Ranking minibinder variants against a phage virion morphogenesis protein

Target, phage virion morphogenesis protein: MKVEIDADFSDAIARFDSLPEAVGEKLRWAAFRGVSLLREEIKIQAPRHHKRHYFYSKGSRNADGSKRRYDFEPGDLRRSVFAFYDKSDSVDGRRAVYQVGWRDREGNRGRYEGGVLRAVPYGYMVHNGVRRKNGKSIAPRPFLSRALKIQGAKMEAVMLDAVLEVVRGRISD

Starting minibinder: MLQYIDQLEATFKLAMAGQIDEREMLRRFDDVTRRFREALPRRPGGSPGEDEEYDPLFLIARHTLIFFARGAMARRRAARQ

Structure prediction before any mutation:
């Protein structure tokens, strides 16, 4: 699950033949300074399971036909939290789109060697809860929504201040 | 130009504090823009009315402030429903 952060400068620069590329890159990084605050708050709010846990895949199978088992350690949800520049929806120098959330793609755990990003398919169940008749229900722990409520205004203020810092710095040069 | 960006930011802060609404913020932004444009030196040999040479940095600052103010005000309205 993820949220999209969209910093669109296209209207401001559409009236000019060009904008210096170095300014465009600085604006992208200024926007990311704000996005980084949200990413870190999501990590803080992410519940930490106190035990190892697992679940079986619905579709993936081992070579012998058995269901694939996915094992998880305490803190795997926090380690699955990401923020990245969405190149397909961004326009370099004009519009910076970031995706911020947790990685929930099944079957691709550990793709990022060095532990930077994990896939945690159960994050949806943690966030939204699960109602079960014949087992324990899981109460919602909406850590992404909570992080946005806690830090959304500050993220925007930091992003705005960083953009204005780039503008003021360029004027002073 | 820094003084005009400072005026935009001050006006933005009043809007975020709820002391003025979006319409009044935009009206004041237009006034700051007009004063900035009037303070620009005219081009040597330029025609009257060729005072549309804006520094793109001023426009980026103004657009950014408007973008964030509109987002914040829309979220306030949604939260009150």
């Amino acid at each position: 699950m993820k949220v999209e952060i969209d910093a669109d400068f296209s209207d401001a620069i559409a009236r000019f033949d060009s904008l210096p590329e170095a300014v465009g890159e600085k604006l992208r990084w200024a926007a990311f300074r704000g996005v980084s605050l949200l990413r870190e708050e999501i990590k803080i709010q992410a519940p930490r399971h106190h035990k190892r846990h697992y679940f079986y895949s619905k579709g993936s199978r081992n070579a012998d036909g058995s269901k694939r088992r996915y094992d998880f350690e305490p803190g795997d949800l926090r380690r699955s939290v990401f923020a990245f520049y969405d190149k397909s929806d961004s326009v370099d120098g004009r519009r910076a789109v970031y995706q911020v959330g947790w990685r929930d793609r099944e079957g691709n755990r550990g793709r990022y060697e060095g532990g930077v990003l994990r896939a945690v398919p159960y994050g949806y169940m943690v966030h939204n809860g699960v109602r079960r008749k014949n087992g324990k229900s899981i109460a919602p722990r909406p850590f992404l929504s909570r992080a946005l409520k806690i830090q959304g205004a500050k993220m925007e203020a930091v992003m705005l201040d960083a953009v204005l810092e780039v503008v003021r710095g360029r004027i002073s040069d | 130009m820094l003084q005009y960006i400072d005026q935009l930011e001050a006006t933005f802060k009043l809007a975020m504090a709820g002391q003025i609404d979006e319409r009044e913020m935009l009206r004041r932004f237009d006034d700051v823009t007009r004063r900035f444009r009037e303070a620009l030196p005219r081009r040597p040999g330029g025609s009257p009315g060729e005072d549309e040479e804006y520094d793109p940095l001023f426009l980026i600052a103004r657009h950014t402030l408007i973008f964030f103010a509109r987002g914040a005000m829309a979220r306030r309205r949604a939260a009150r429903q």

All structures and outcomes here are computed predictions, not laboratory measurements.

What happens when the binder has leucine in place of Asp55 and methionine in place of Leu65? Both sit on its third helix, where Asp55 grazes the target's Phe16 and Leu65 rests against the target's Leu160.

Prediction: Computed binding goes up sharply, and this design becomes the parent for further mutations. Leu55 makes no lasting contact, while Met65 reaches both target Leu160 and Leu164. Binder Ile5 and Ala61 also meet target Ile171 and Val167, respectively. Flexible methionine may fit this nonpolar surface better, but neither mutation can take sole credit.

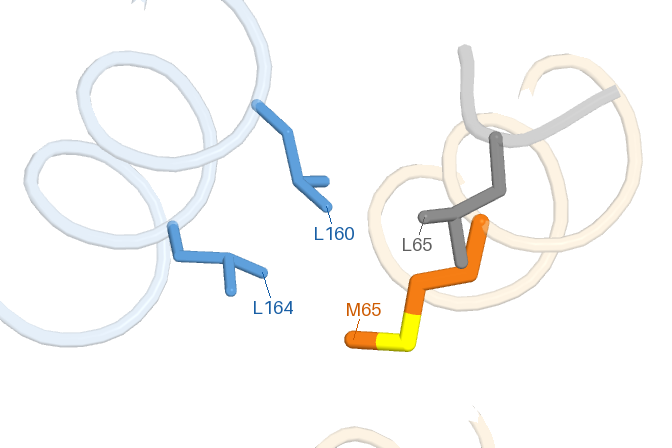
Methionine in place of Leu65 beside target Leu160 and Leu164, with the old side chain gray, the new one orange and the target's residues blue. Each close-up shows one of several predicted models, with close polar atoms joined by dashes; the text counts only contacts that most of the models share.

How about phenylalanine in place of Leu57, with tryptophan in place of His63? Leu57 lies against target Val167, Arg170 and Ile171, while His63 has no consistent partner.

Prediction: The modelled interaction gets weaker, so the parent stays. Phe57 adds target Val23, and Trp63 meets target Asp8, Phe9 and Ala12. The added contacts don't explain the loss, though either ring may be too bulky.

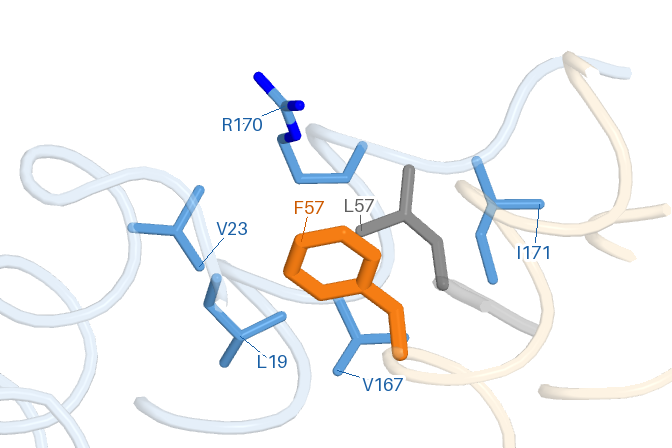
Phenylalanine in place of Leu57, near target Val23, Val167, Arg170 and Ile171.

What does arginine in place of Glu53 do? This third-helix glutamate forms a salt bridge with target Arg170.

Prediction: Computed binding holds about level, and Glu53 is retained. Arg53 hydrogen-bonds to the backbone of target Arg170 and Asp173, perhaps offsetting the lost bridge.

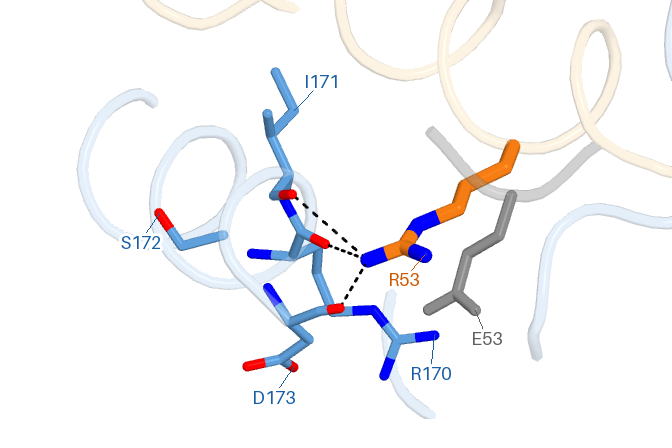
Arginine in place of Glu53, near target Arg170 and Asp173.

What about serine in place of Ile5? From the binder's first helix, Ile5 contacts target Val167, Arg168 and Ile171.

Prediction: Computed binding goes down steeply, and the mutation is dropped. The binder cannot be placed reliably on the target. Small, polar serine probably leaves a hydrophobic patch uncovered.

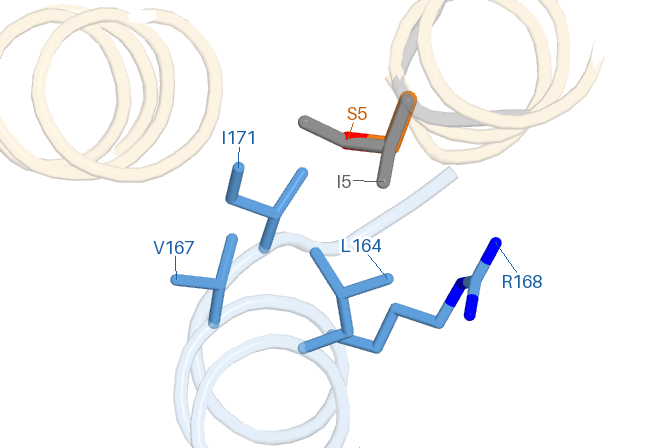
Serine in place of Ile5, overlaid on the parent's pose near target Val167, Arg168 and Ile171.

Does tyrosine in place of Phe67 matter? This third-helix ring makes no lasting contact with the target.

Prediction: The modelled interaction is about as strong as before, and the parent stands. Tyr67 only brushes target Asp8, so its added hydroxyl seems to contribute little.

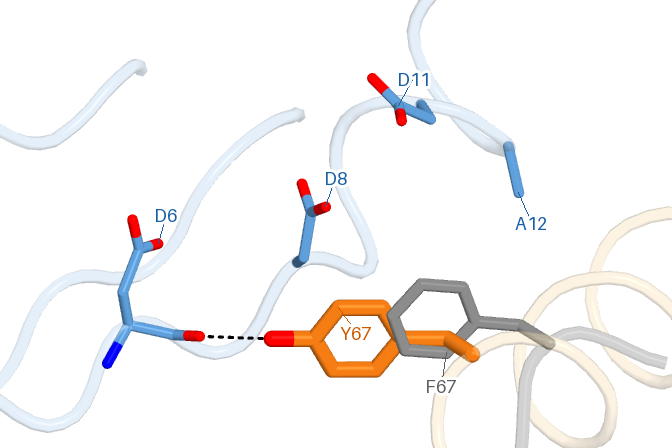
Tyrosine in place of Phe67, near target Asp6, Asp8, Asp11 and Ala12.

What follows from glutamine in place of His63 and leucine in place of Phe68? His63 lacks a regular partner, while Phe68, further along the helix, leans on target Glu156, Met159 and Leu160.

Prediction: Computed binding goes down, and neither mutation is kept. Gln63 meets target Ala12, and Leu68 loses target Met159. Binder Phe67 gains target Asp6, but binder Thr64 leaves target Leu160. Looser packing there may matter, though either mutation could be responsible.

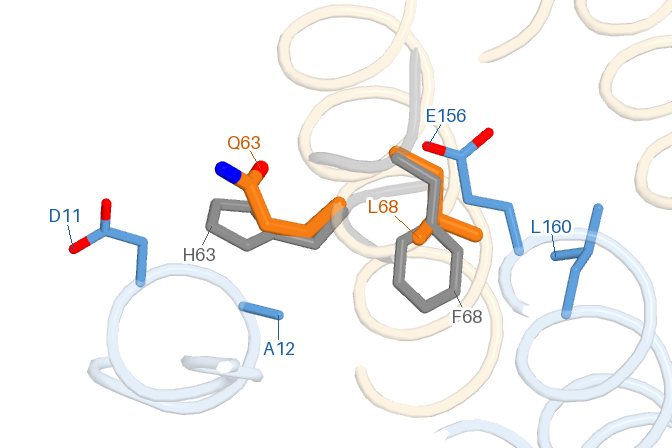
Glutamine in place of His63 and leucine in place of Phe68, with the parent overlaid, near target Ala12, Glu156 and Leu160.

How does the binder fare with valine in place of Ile5 and tyrosine in place of Phe67? Ile5 touches target Val167, Arg168 and Ile171, whereas Phe67 has no settled contact.

Prediction: There is little change in computed binding, and the parent remains. Val5 keeps only target Arg168, and Tyr67 finds no steady partner. A smaller branched, nonpolar residue apparently suffices at position 5.

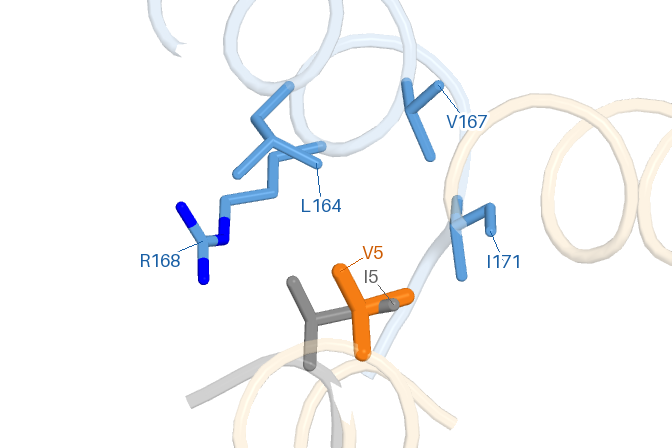
Valine in place of Ile5, near target Val167, Arg168 and Ile171.

And tyrosine in place of Phe12? This first-helix ring sits against target Leu160.

Prediction: The modelled interaction is essentially unchanged, so Phe12 stays. Tyr12 keeps the same contact, suggesting that the shared aromatic ring does the work.

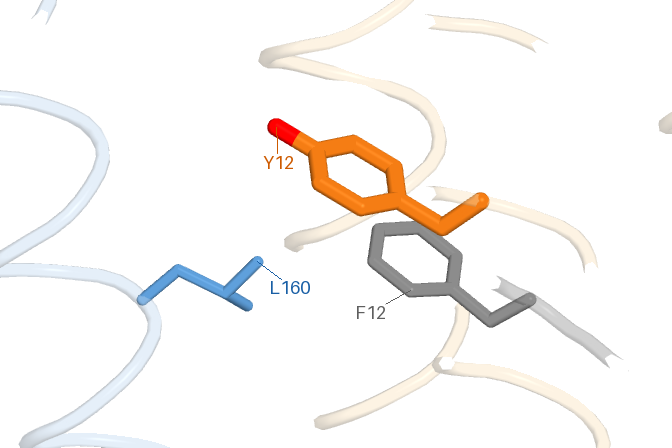
Tyrosine in place of Phe12, beside target Leu160.

What comes of tyrosine in place of Gln3 and glutamate in place of Leu57? Gln3, early in the first helix, skims target Asp173, while Leu57 contacts target Val167, Arg170 and Ile171.

Prediction: The modelled interaction gets much weaker, and both mutations are discarded. No dependable bound arrangement emerges. Burying a charge against nonpolar residues is a plausible cause, although Tyr3 may contribute.

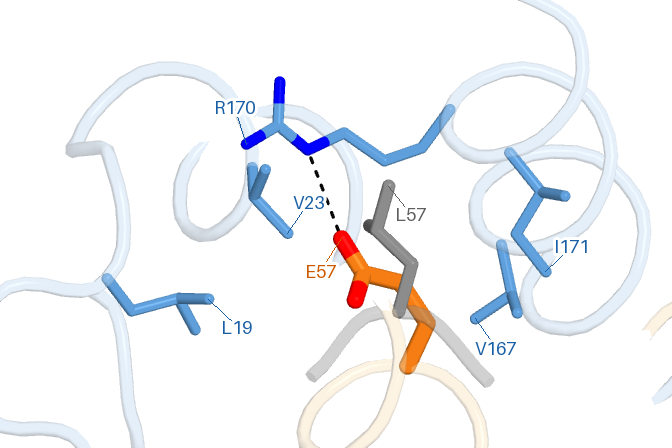
Glutamate in place of Leu57, near target Val167, Arg170 and Ile171.

What is the effect of arginine in place of Asp30? This second-helix residue has no regular contact with the target.

Prediction: Computed binding stays about the same, and the parent is retained. Arg30 also lies away from the target, which likely explains why reversing the charge matters little.

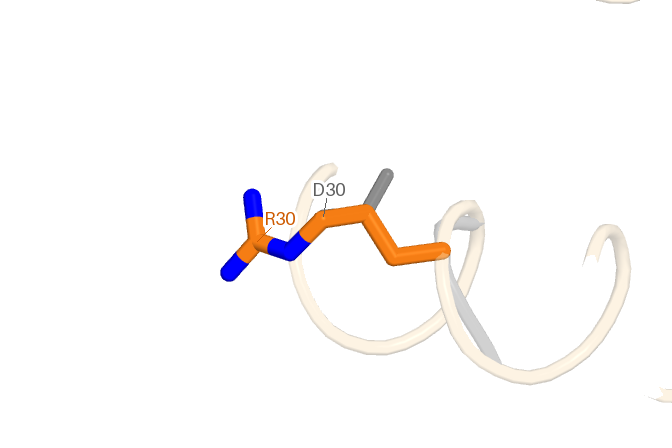
Arginine in place of Asp30, with the parent overlaid and no target residue close enough to draw.

What if the binder carries aspartate in place of Glu9 and leucine in place of His63? Glu9, on the first helix, touches target Leu164 and forms a salt bridge with target Arg168, close to the target's like-charged Asp161. His63 has no stable contact.

Prediction: Computed binding goes down by a wide margin, and the pair is dropped. Asp9 keeps the bridge but loses target Leu164, while Leu63 meets target Ala12. Glutamate's extra carbon may supply useful packing, but the two mutations' effects cannot be separated.

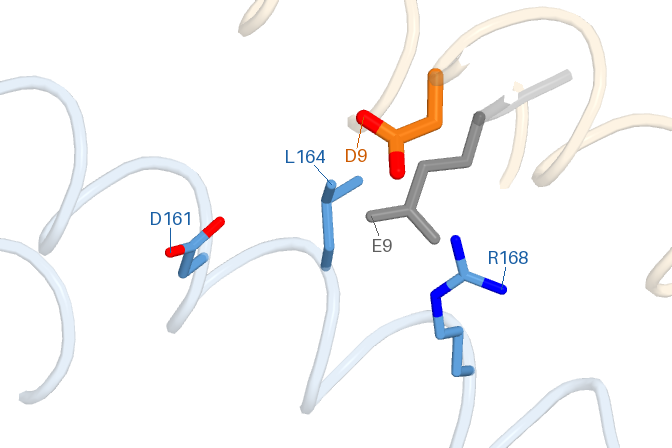
Aspartate in place of Glu9, near target Asp161, Leu164 and Arg168.

How does tryptophan in place of Ile5 compare? The isoleucine nestles among target Val167, Arg168 and Ile171.

Prediction: The modelled interaction gets far weaker, so Ile5 stays. This design's placement on the target is uncertain. Together with serine and valine, it suggests a site suited to a modest nonpolar side chain, with too little room for tryptophan.

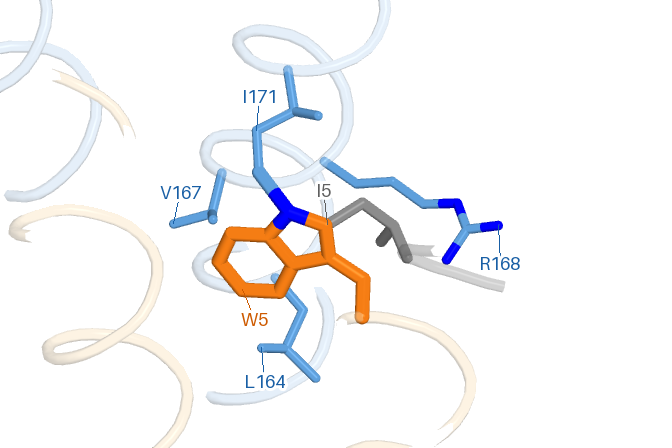
Tryptophan in place of Ile5, near target Val167, Arg168 and Ile171.

What about tryptophan in place of Glu9 alongside valine in place of Arg75? Glu9 contacts target Leu164 and pairs with target Arg168, while Arg75, late in the third helix, pairs with target Glu156.

Prediction: Computed binding goes down heavily, leaving the parent as it is. There is no trustworthy complex to inspect. Removing both salt bridges is a likely cost, and tryptophan's bulk may add to it.

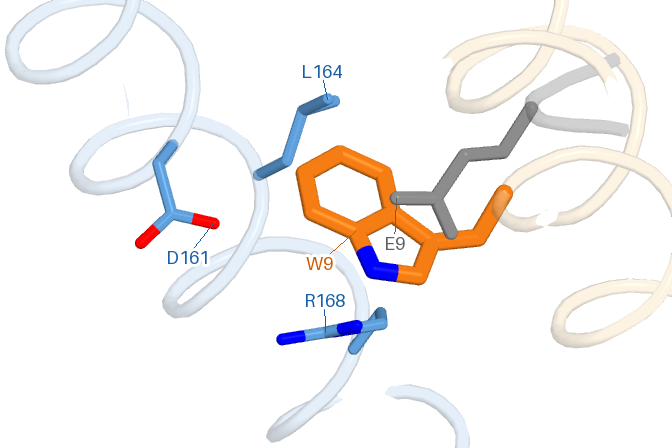
Tryptophan in place of Glu9, near target Asp161, Leu164 and Arg168.

Does valine in place of Ile60 make a difference? In the parent, this third-helix residue touches target Leu19.

Prediction: The modelled interaction holds roughly steady, and Ile60 is kept. Val60 contacts target Phe9 and Leu27 instead, while binder Leu57 picks up target Leu19. This hydrophobic patch seems able to repack around a small change.

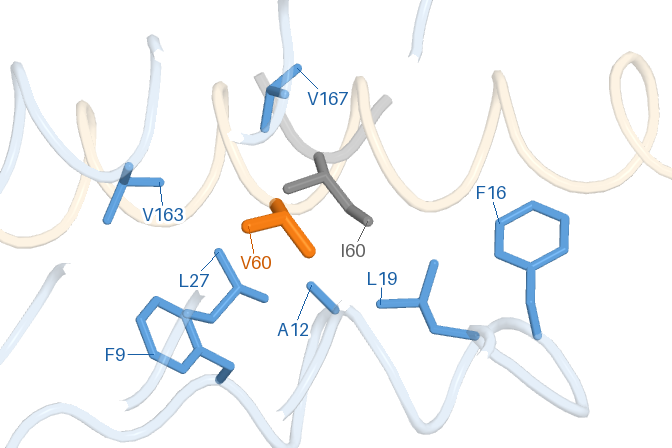
Valine in place of Ile60, near target Phe9, Leu19 and Leu27.

What happens with valine in place of Phe68? The ring lies across target Glu156, Met159 and Leu160.

Prediction: Computed binding goes up, making this design the new parent. Val68 keeps target Glu156 and Leu160, while binder Phe67 gains target Glu156 and binder Arg75 gains target Ala153. Compact valine may let its neighbors settle closer. Leucine here was part of a weaker design, but it is longer and came with a second mutation.

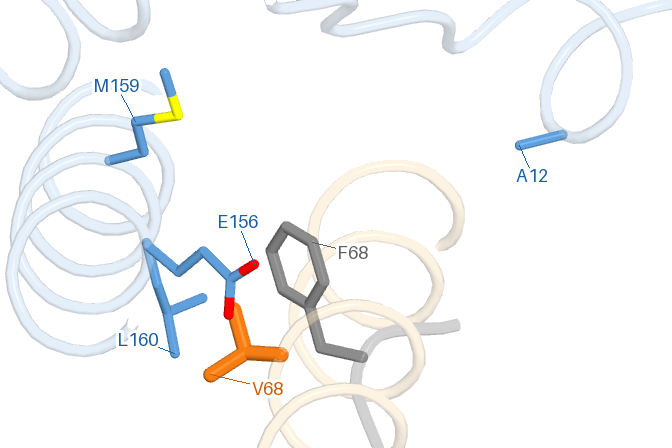
Valine in place of Phe68, near target Glu156, Met159 and Leu160.

What does aspartate in place of Leu59 do? This third-helix leucine rests on target Phe16.

Prediction: The modelled interaction gets weaker, and Leu59 stays. Asp59 forms a salt bridge with target Arg15, but binder Val68 loses target Leu160. Binder His63 also gives up contacts it has in this parent, with target Phe9 and the backbone of target Asp8. The new bridge apparently cannot repay the lost packing.

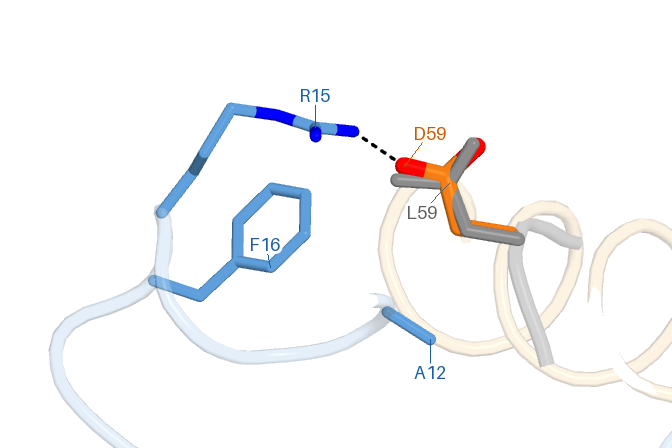
Aspartate in place of Leu59, near target Ala12, Arg15 and Phe16.

The best design overall carries leucine in place of Asp55, methionine in place of Leu65 and valine in place of Phe68. Its modelled interaction is far stronger than the starting design's, and its interface is predicted with confidence.

Final minibinder: MLQYIDQLEATFKLAMAGQIDEREMLRRFDDVTRRFREALPRRPGGSPGEDEEYLPLFLIARHTMIFVARGAMARRRAARQ

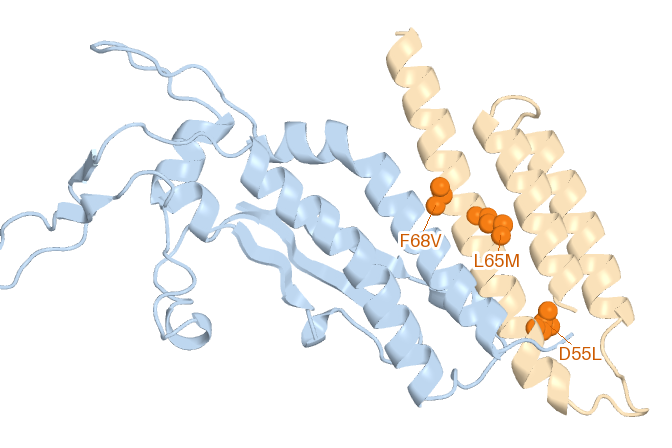
The final complex, with the target pale blue, the binder pale orange and the side chains that differ from the start as orange spheres.

The predictions favor a binder whose first and third helices present a well-fitted hydrophobic face. Binder Leu55, Pro56, Leu59 and Ile60 cover the target's patch around Phe16 and Leu19. Binder Ile5 and Leu57 meet target Val167 and Ile171, where medium-sized aliphatic side chains seem to suit best. Around target Leu160, the favored combination is an aromatic ring at binder position 12, methionine at 65 and compact valine at 68.

Salt bridges flank this face, joining binder Asp6 and Glu9 to target Arg168, and binder Arg75 to target Glu156, and they appear worth keeping. The predictions argue against serine or tryptophan at binder position 5 and against trading Leu59's packing for a negative charge. With less certainty, because those mutations came in pairs, they also discourage charge or extra bulk at 57 and replacing Glu9 or His63.